Student: The target is a roadblock/LC7 domain-containing protein from Hydrogenophaga.

Target sequence: MNPSDLFSAAFLRQAAQELQAMIDAAVGIRSAVLATVDGFAVASAQTDGSDSARMAALASSIASIGSVATQEAGLGRCASVTLNTDQGFAVVRQLRRDGHDLVMIGISDGQALLAQVMYQANQFARRLESA

Starting minibinder: MLRVILRRIRTFTLPDGTRATLYRSVVEEDGRVRRGYAFRVGDSFFLLFARFIRNPDDDTTDVILTARRVRPEDIRILDN

Co-folded model of the target and the binder:
């Protein structure tokens, strides 16, 4: 599957621009990737092809964990999942655009404030959903 | 003593061929039992414990997962 077969060139440019804007606005995000829920990279910022593919697969896996957890707990739709460690965190934010379910993953460089990153991830998602 | 029981939820393959598996976990440690999830990548296992933050305005939930690496000898996988 090729992202250009599913998404317009304008959307792909917007996605890359919004990922970079999120990184610029939030202190401590090292890199970010937007992916399909099946783990295929759609856009990336501050990462290369092989790393973005790994991040896309990781984002899909983490989103699945969160969705199972919220379903089993009766807590509605999973908006985000944060994997928190003593070395930093990864934030996965779910969004839907043009009938496609997507996930964004951002990786901390250890200096980020979780609340700031979650806020910026949510703003990223709302901008892409509304365009 | 730590005892971990895993039941498989979903298995998938990463682009580099590495197998990854999501499990439901039941963890017994220090006389307490905790339910959660676990994640396997390659030969490594991680317990995942979830905290939920409700967003009532749009009926969604944010999930925070804390991860802890565990040794394979502390794990028992139940497949059926």
């Amino acid at each position: 599957m090729n992202p250009s077969d599913l998404f317009s060139a304008a959307f792909l440019r917007q996605a890359a621009q919004e990922l970079q804007a999120m990184i610029d606005a939030a202190v401590g995000i090292r890199s970010a990737v937007l992916a399909t829920v099946d783990g295929f990279a759609v856009a990336s910022a501050q990462t290369d092809g092989s790393d973005s593919a790994r991040m896309a697969a990781l984002a899909s896996s983490i989103a699945s964990i969160g969705s199972v957890a919220t379903q089993e707990a009766g807590l509605g739709r999973c908006a985000s999942v944060t994997l928190n460690t003593d070395q930093g965190f990864a934030v996965v934010r779910q969004l839907r655009r043009d009938g496609h379910d997507l996930v964004m993953i951002g990786i901390s460089d250890g200096q980020a404030l979780l609340a700031q990153v979650m806020y910026q991830a949510n703003q990223f998602a709302r901008r892409l959903e509304s365009a | 003593m730590l005892r971990v029981i895993l039941r498989r939820i979903r298995t998938f393959t990463l682009p580099d061929g590495t197998r990854a598996t999501l499990y439901r976990s039941v963890v017994e440690e220090d006389g307490r039992v905790r339910r959660g999830y676990a994640f396997r990548v390659g030969d490594s296992f991680f317990l995942l414990f979830a905290r939920f933050i409700r967003n009532p305005d749009d009926d969604t939930t944010d999930v925070i997962l804390t991860a802890r690496r565990v040794r394979p000898e502390d794990i028992r996988i139940l497949d059926n």

All structures and outcomes here are computed predictions, and none has been tested experimentally. What does Arg24→Asn do in the binder?

Tutor: Predicted affinity stays about the same. Arg24, on the binder's second strand, forms a salt bridge with target Glu72, while Asn makes no lasting contact. The bridge seems to contribute little, and the starting design remains the parent.

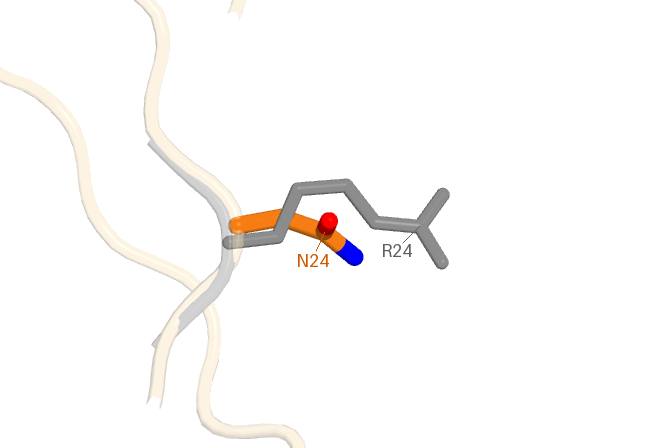
Arg24→Asn, with the old binder overlaid on the new pose, the old side chain gray and the new orange; target residues, blue in these close-ups, are too distant to appear. Here and below, any dashes link polar atoms that lie close in one sampled model; the text counts only contacts that most of the models share.

Student: What about Asp62→Gln/Val63→Gly/Leu65→Tyr?

Tutor: Predicted affinity decreases. All three sit on strand 5, which pairs with the target's strand at Ser80 to Asn84. The backbone hydrogen bonds survive, but Gln62 loses a hydrogen bond to target Ser80 and Gly63 gives up packing against Val81. Tyr65 gains contacts with target Ala69 and Thr70, while binder Phe52 loses them. No single substitution can be blamed.

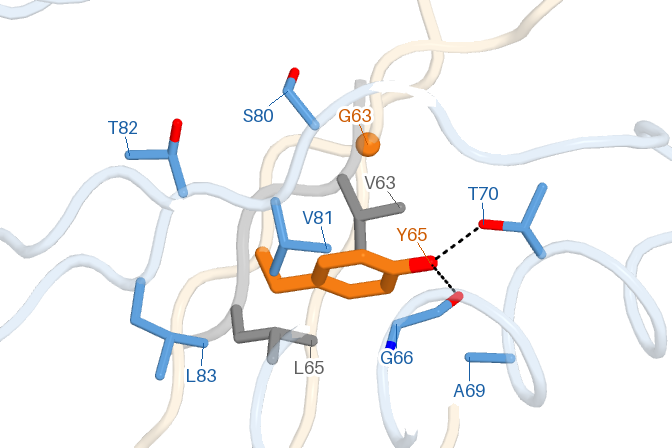
Leu65→Tyr and Val63→Gly beside target Ala69, Thr70 and Ser80 to Leu83.

Student: And Arg10→Asp/Leu22→Lys/Asp59→Leu?

Tutor: This variant also decreases predicted affinity, though the contacts hardly explain why. Binder position 10 loses a faint touch on target Val68, position 22 has no steady partner either way, and position 59 only grazes the target's loop around Arg77.

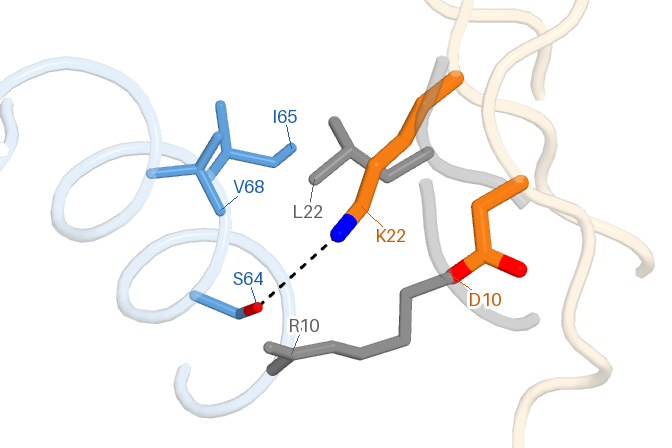
Arg10→Asp and Leu22→Lys with target Ser64, Ile65 and Val68.

Student: How does Asp16→Gln fare?

Tutor: There is no appreciable change in predicted affinity. This binder loop position goes from no steady contact to brushing target Asp38, Gly39 and Phe40, and neighboring Pro15 now rests on Asp38. Such peripheral contacts apparently add little.

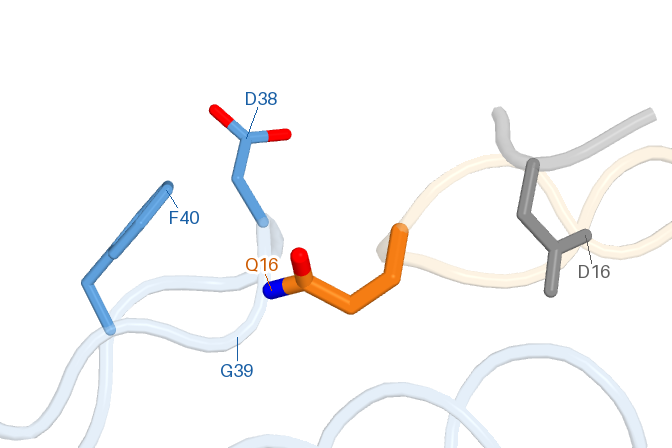
Asp16→Gln near target Asp38, Gly39 and Phe40, with the old binder overlaid on the new pose.

Student: What happens with Arg24→Lys?

Tutor: Predicted affinity holds level. Lys keeps the positive charge and the salt bridge to target Glu72, making this a conservative exchange. The parent keeps Arg.

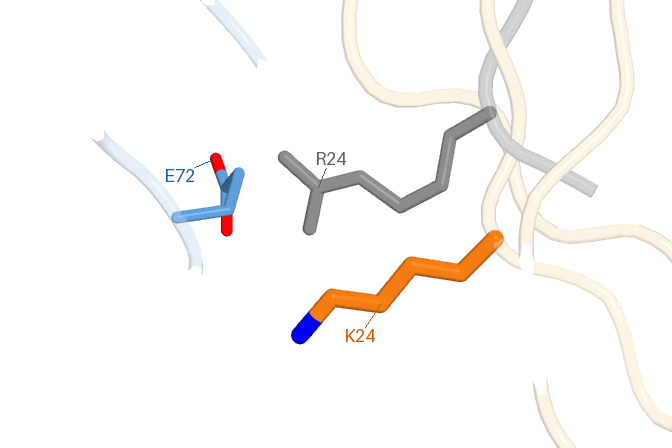
Arg24→Lys with target Glu72.

Student: And Tyr37→Val?

Tutor: It decreases predicted affinity. Tyr37, on binder strand 3, lightly touches Ala69 and Glu72 of the target helix, whereas Val only grazes Val68. The shorter side chain may cover the helix less well, but such faint contacts are thin evidence.

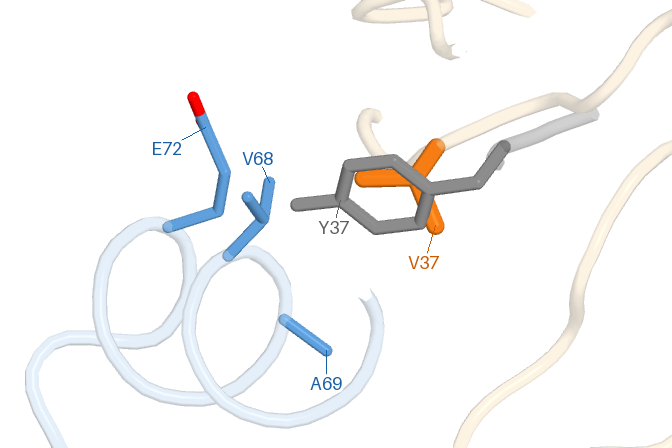
Tyr37→Val with target Val68, Ala69 and Glu72.

Student: What does Asp58→Gln do?

Tutor: Predicted affinity is essentially unchanged. In this binder loop, Asp skims target Arg126, and Gln skims both Arg126 and Arg77. Neither engages firmly, which may be why losing the negative charge matters so little.

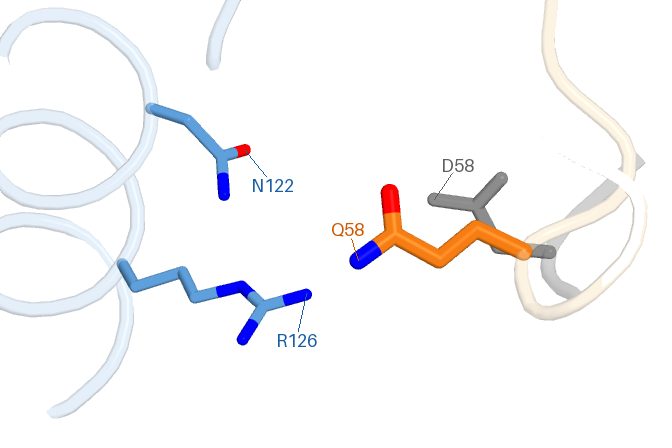
Asp58→Gln with target Asn122 and Arg126.

Student: How about Phe39→Trp?

Tutor: Predicted affinity increases sharply. Phe39, on binder strand 3, has no steady contact, but Trp packs against Leu58, Ser61, Ile62 and Ile65 of the target helix. The larger ring probably reaches and buries a mostly hydrophobic patch that Phe leaves open. Binder Phe12 also settles on target Ser64, and binder Leu65 on target Ile65. This variant becomes the parent.

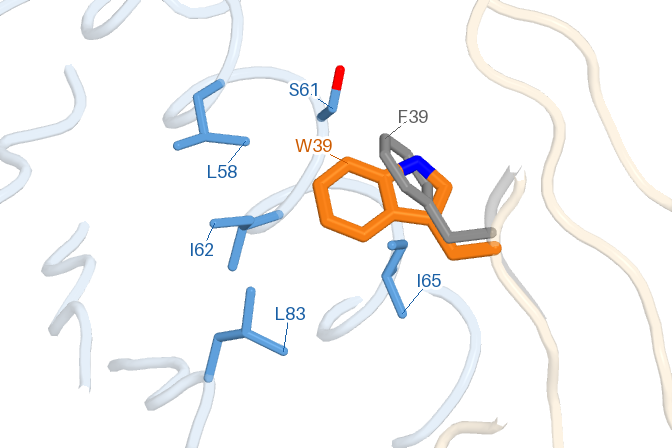
Phe39→Trp with target Leu58, Ser61, Ile62, Ile65 and Leu83.

Student: What does Tyr37→Glu do to that parent?

Tutor: It causes a large decrease in predicted affinity. In this parent, Tyr37 packs on target Ala69 and Glu72 and hydrogen-bonds to Glu72. Glu keeps none of that, and its charge may be repelled by Glu72. Together with the Val result, this suggests the site favors a long, uncharged aromatic side chain.

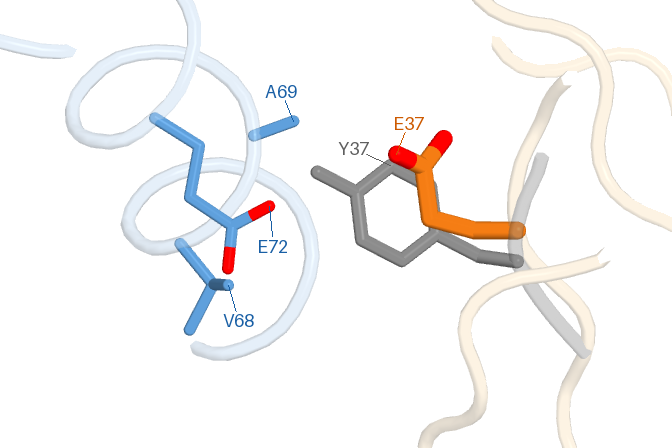
Tyr37→Glu with target Val68, Ala69 and Glu72.

Student: And Pro15→Leu/Arg24→Gln/Tyr37→Leu?

Tutor: Predicted affinity goes down. Leu15 rests on target Phe40 just as Pro does. Gln24 loses the salt bridge to target Glu72, and Leu37 keeps Ala69 but lets go of Glu72. Since the bridge was dispensable earlier, losing Tyr37 is the likelier cause, though this variant does not isolate it.

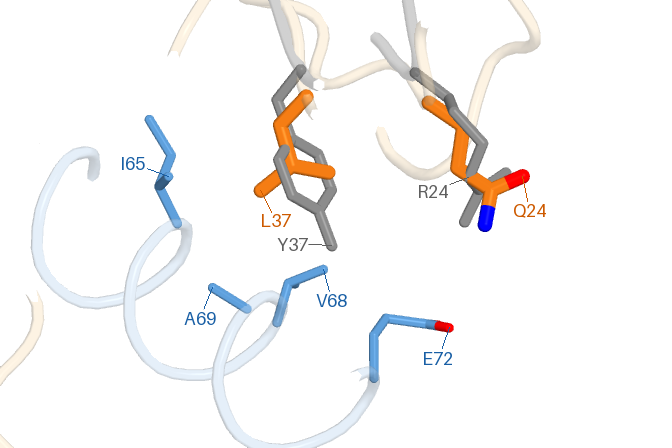
Tyr37→Leu and Arg24→Gln with target Ile65, Val68, Ala69 and Glu72.

Student: What about Val63→His?

Tutor: Predicted affinity decreases steeply, and the binder's placement becomes too uncertain to assign new contacts. Val63 lies within the paired strand, with backbone hydrogen bonds to target Ser80 and Thr82 and its side chain against Val81. A bulkier, polar ring plausibly fits poorly there and disturbs the pairing.

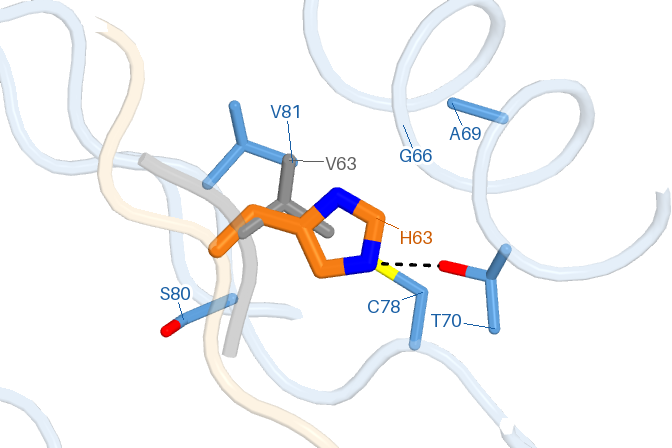
Val63→His among target Gly66, Ala69, Thr70, Cys78, Ser80 and Val81.

Student: How does Trp39→Phe/Val63→Leu/Ile64→Ser come out?

Tutor: The decrease in predicted affinity is large. Of the four target residues under Trp39, Phe retains only Ile65. Leu63 preserves the strand pairing and adds contact with target Gly66, while Ser64 gains a hydrogen bond to target Asn84. Undoing the Trp substitution probably accounts for much of the loss, but the other two may contribute.

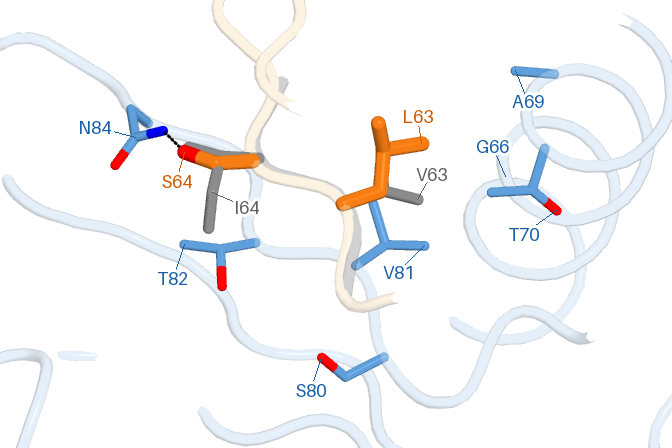
Val63→Leu and Ile64→Ser with target Gly66, Val81, Thr82 and Asn84.

Student: And Arg10→Gly/Pro15→Met/Arg24→Glu?

Tutor: Here predicted affinity decreases substantially. Gly10 loses light contacts with target Ser64 and Val68, Met15 leaves Phe40 and merely brushes Asp51, and Glu24 forfeits the bridge to Glu72. Binder Phe12, Leu22 and Tyr37 each lose a helix contact too, although new contacts form elsewhere. Repulsion from Glu72 or a strand loosened by Gly could be involved, but their shares are unknown.

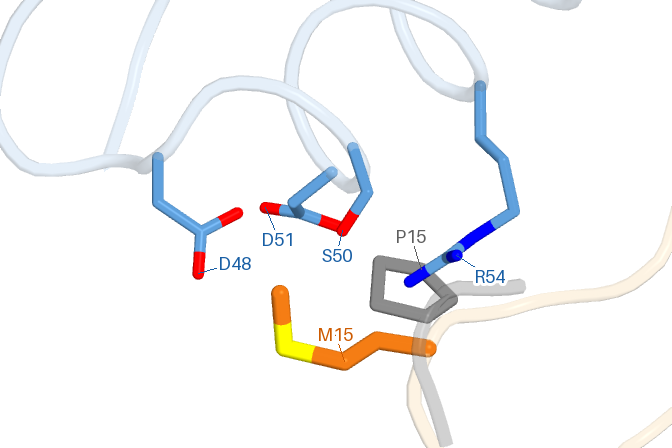
Pro15→Met near target Asp48, Ser50, Asp51 and Arg54, with the old binder overlaid on the new pose.

Student: What does Thr13→Asp/Leu14→His/Phe52→Tyr do?

Tutor: It increases predicted affinity. On binder strand 1, Leu14 packs only on target Ala57. His packs on Ala57, Ser60 and Ser61, and hydrogen-bonds to Ser61 and the Ala57 backbone, so a polar ring seems to suit this serine-rich stretch. Position 13 has no steady contact before or after, and Tyr52 keeps Phe's contacts with target Ala69, Thr70, Ala73 and Leu75. Binder Trp39 also reaches target Leu83. His14 is the most plausible contributor, without being isolated, and all three substitutions pass into the new parent.

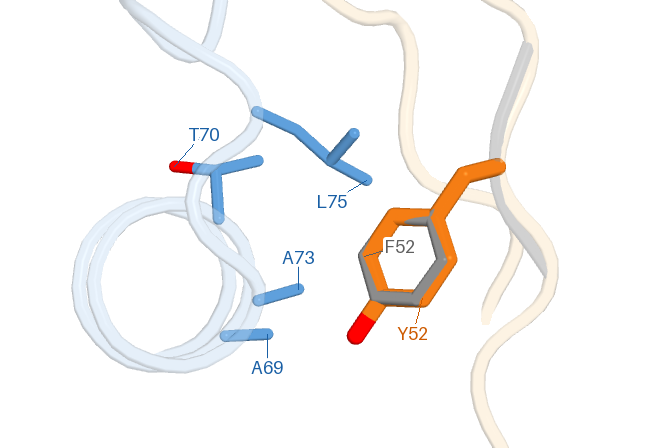
Phe52→Tyr with target Ala69, Thr70, Ala73 and Leu75.

Student: What about His14→Leu/Trp39→Phe/Tyr52→Phe?

Tutor: Predicted affinity decreases markedly. Leu14 touches target Ser61 but loses both hydrogen bonds, and Phe39 again holds only Ile65. Phe52 packs on the same residues as Tyr, which points to binder positions 14 and 39. Asp13, the only remaining difference from the start, evidently cannot sustain the gains alone.

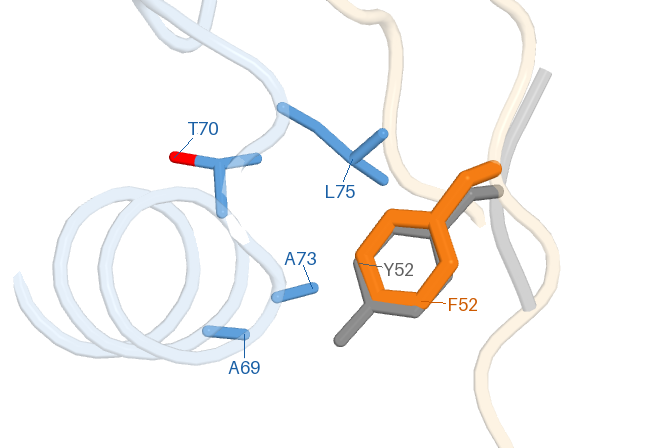
Tyr52→Phe with target Ala69, Thr70, Ala73 and Leu75.

Student: And Tyr52→Asn/Arg54→Ser/Asp59→Leu?

Tutor: The result is a decrease in predicted affinity. On binder strand 4, Asn52 keeps target Leu75 but loses Ala69, Thr70 and Ala73. Ser54 gives up Arg's hydrogen bond to the Leu75 backbone, and binder Thr61 loses its own. Leu59 retains the backbone bond to target Arg77. Removing the ring from that patch of small side chains is a reasonable explanation, though not a separately tested one.

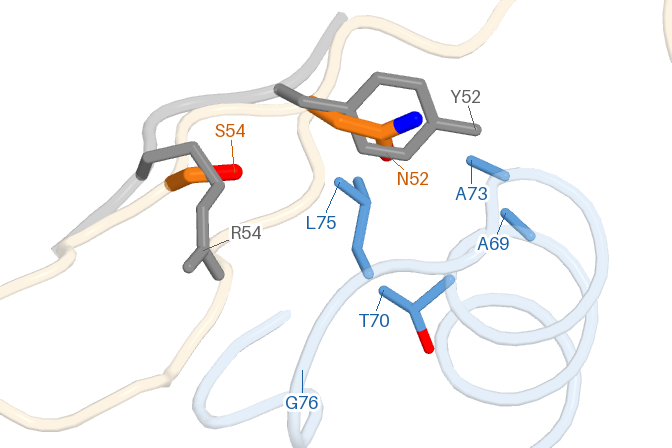
Tyr52→Asn and Arg54→Ser with target Ala69, Thr70, Ala73, Leu75 and Gly76.

Student: How does Arg10→Lys fare?

Tutor: Predicted affinity barely moves. Binder Arg10 grazes target Val68, while Lys hydrogen-bonds to Ser64. A new bond can bring little net benefit, perhaps because water already satisfies both partners. The parent stays as it is.

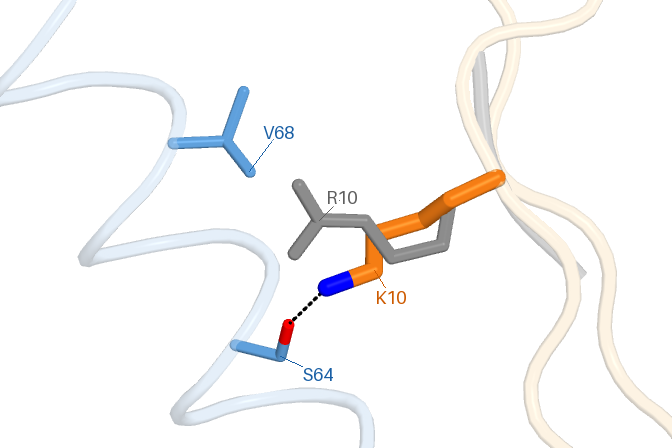
Arg10→Lys with target Ser64 and Val68.

Student: What happens with Trp39→Tyr/Arg54→Pro/Ile75→Leu?

Tutor: Predicted affinity remains comparable, so the parent is retained. Tyr39 loses target Leu58, Ile62 and Leu83, but packs on Ser61 and Ile65 and hydrogen-bonds to Ser61. That bond, which Phe cannot make, may offset the smaller ring. Pro54 loses the hydrogen bond to target Leu75, suggesting it is not essential, and binder position 75 has no steady contact either way.

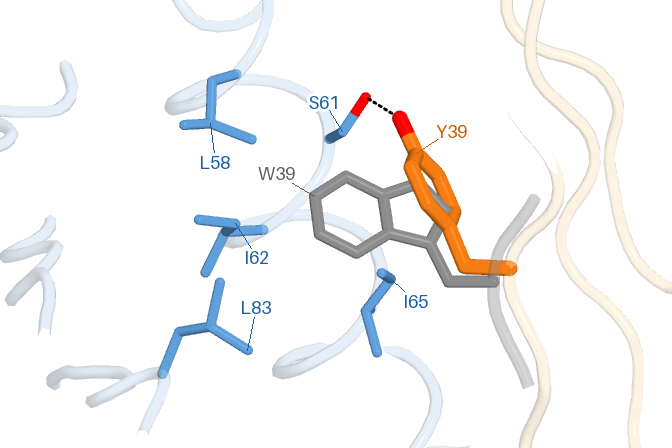
Trp39→Tyr with target Leu58, Ser61, Ile62, Ile65 and Leu83.

Student: Which design comes out best overall?

Tutor: The parent carrying Thr13→Asp/Leu14→His/Phe39→Trp/Phe52→Tyr. Its predicted affinity is far above that of the start, and its interface is modelled with confidence.

Final sequence: MLRVILRRIRTFDHPDGTRATLYRSVVEEDGRVRRGYAWRVGDSFFLLFARYIRNPDDDTTDVILTARRVRPEDIRILDN

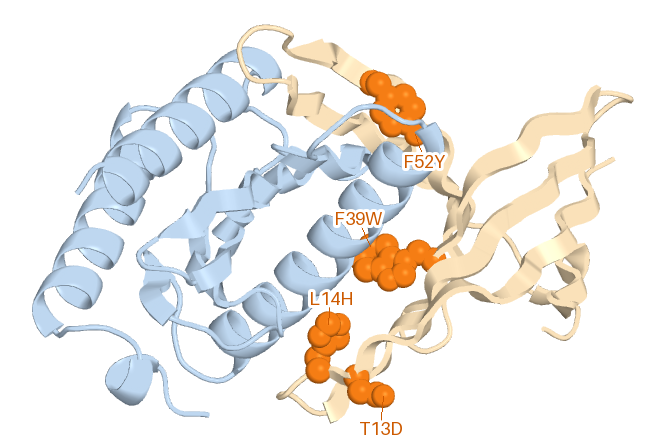
The whole final complex, with the target pale blue, the binder pale orange and side chains that differ from the start as orange spheres.

Student: So what does this target want from a binder?

Tutor: The predictions favor a binder that pairs with the target's strand and covers the neighboring helix with rings. Binder residues 59 to 67 supply backbone hydrogen bonds along target Arg77 to Asn84, with compact, hydrophobic Val63 against Val81.

On the helix, the clearest gain comes from Trp at binder position 39, over target Leu58, Ser61, Ile62 and Ile65. Tyr may serve too, judging from one combined variant. Position 37 favors Tyr against target Ala69 and Glu72. With less direct evidence, position 14 favors His, bonding to target Ala57 and Ser61, and position 52 favors Phe or Tyr over target Ala69, Thr70, Ala73 and Leu75.

The predictions argue against His at binder position 63, Val or Glu at 37, and Phe at 39. They show little reward for adjusting polar contacts at positions 10, 16, 24 and 58, so matching side chains to the helix surface while preserving the strand pairing comes first.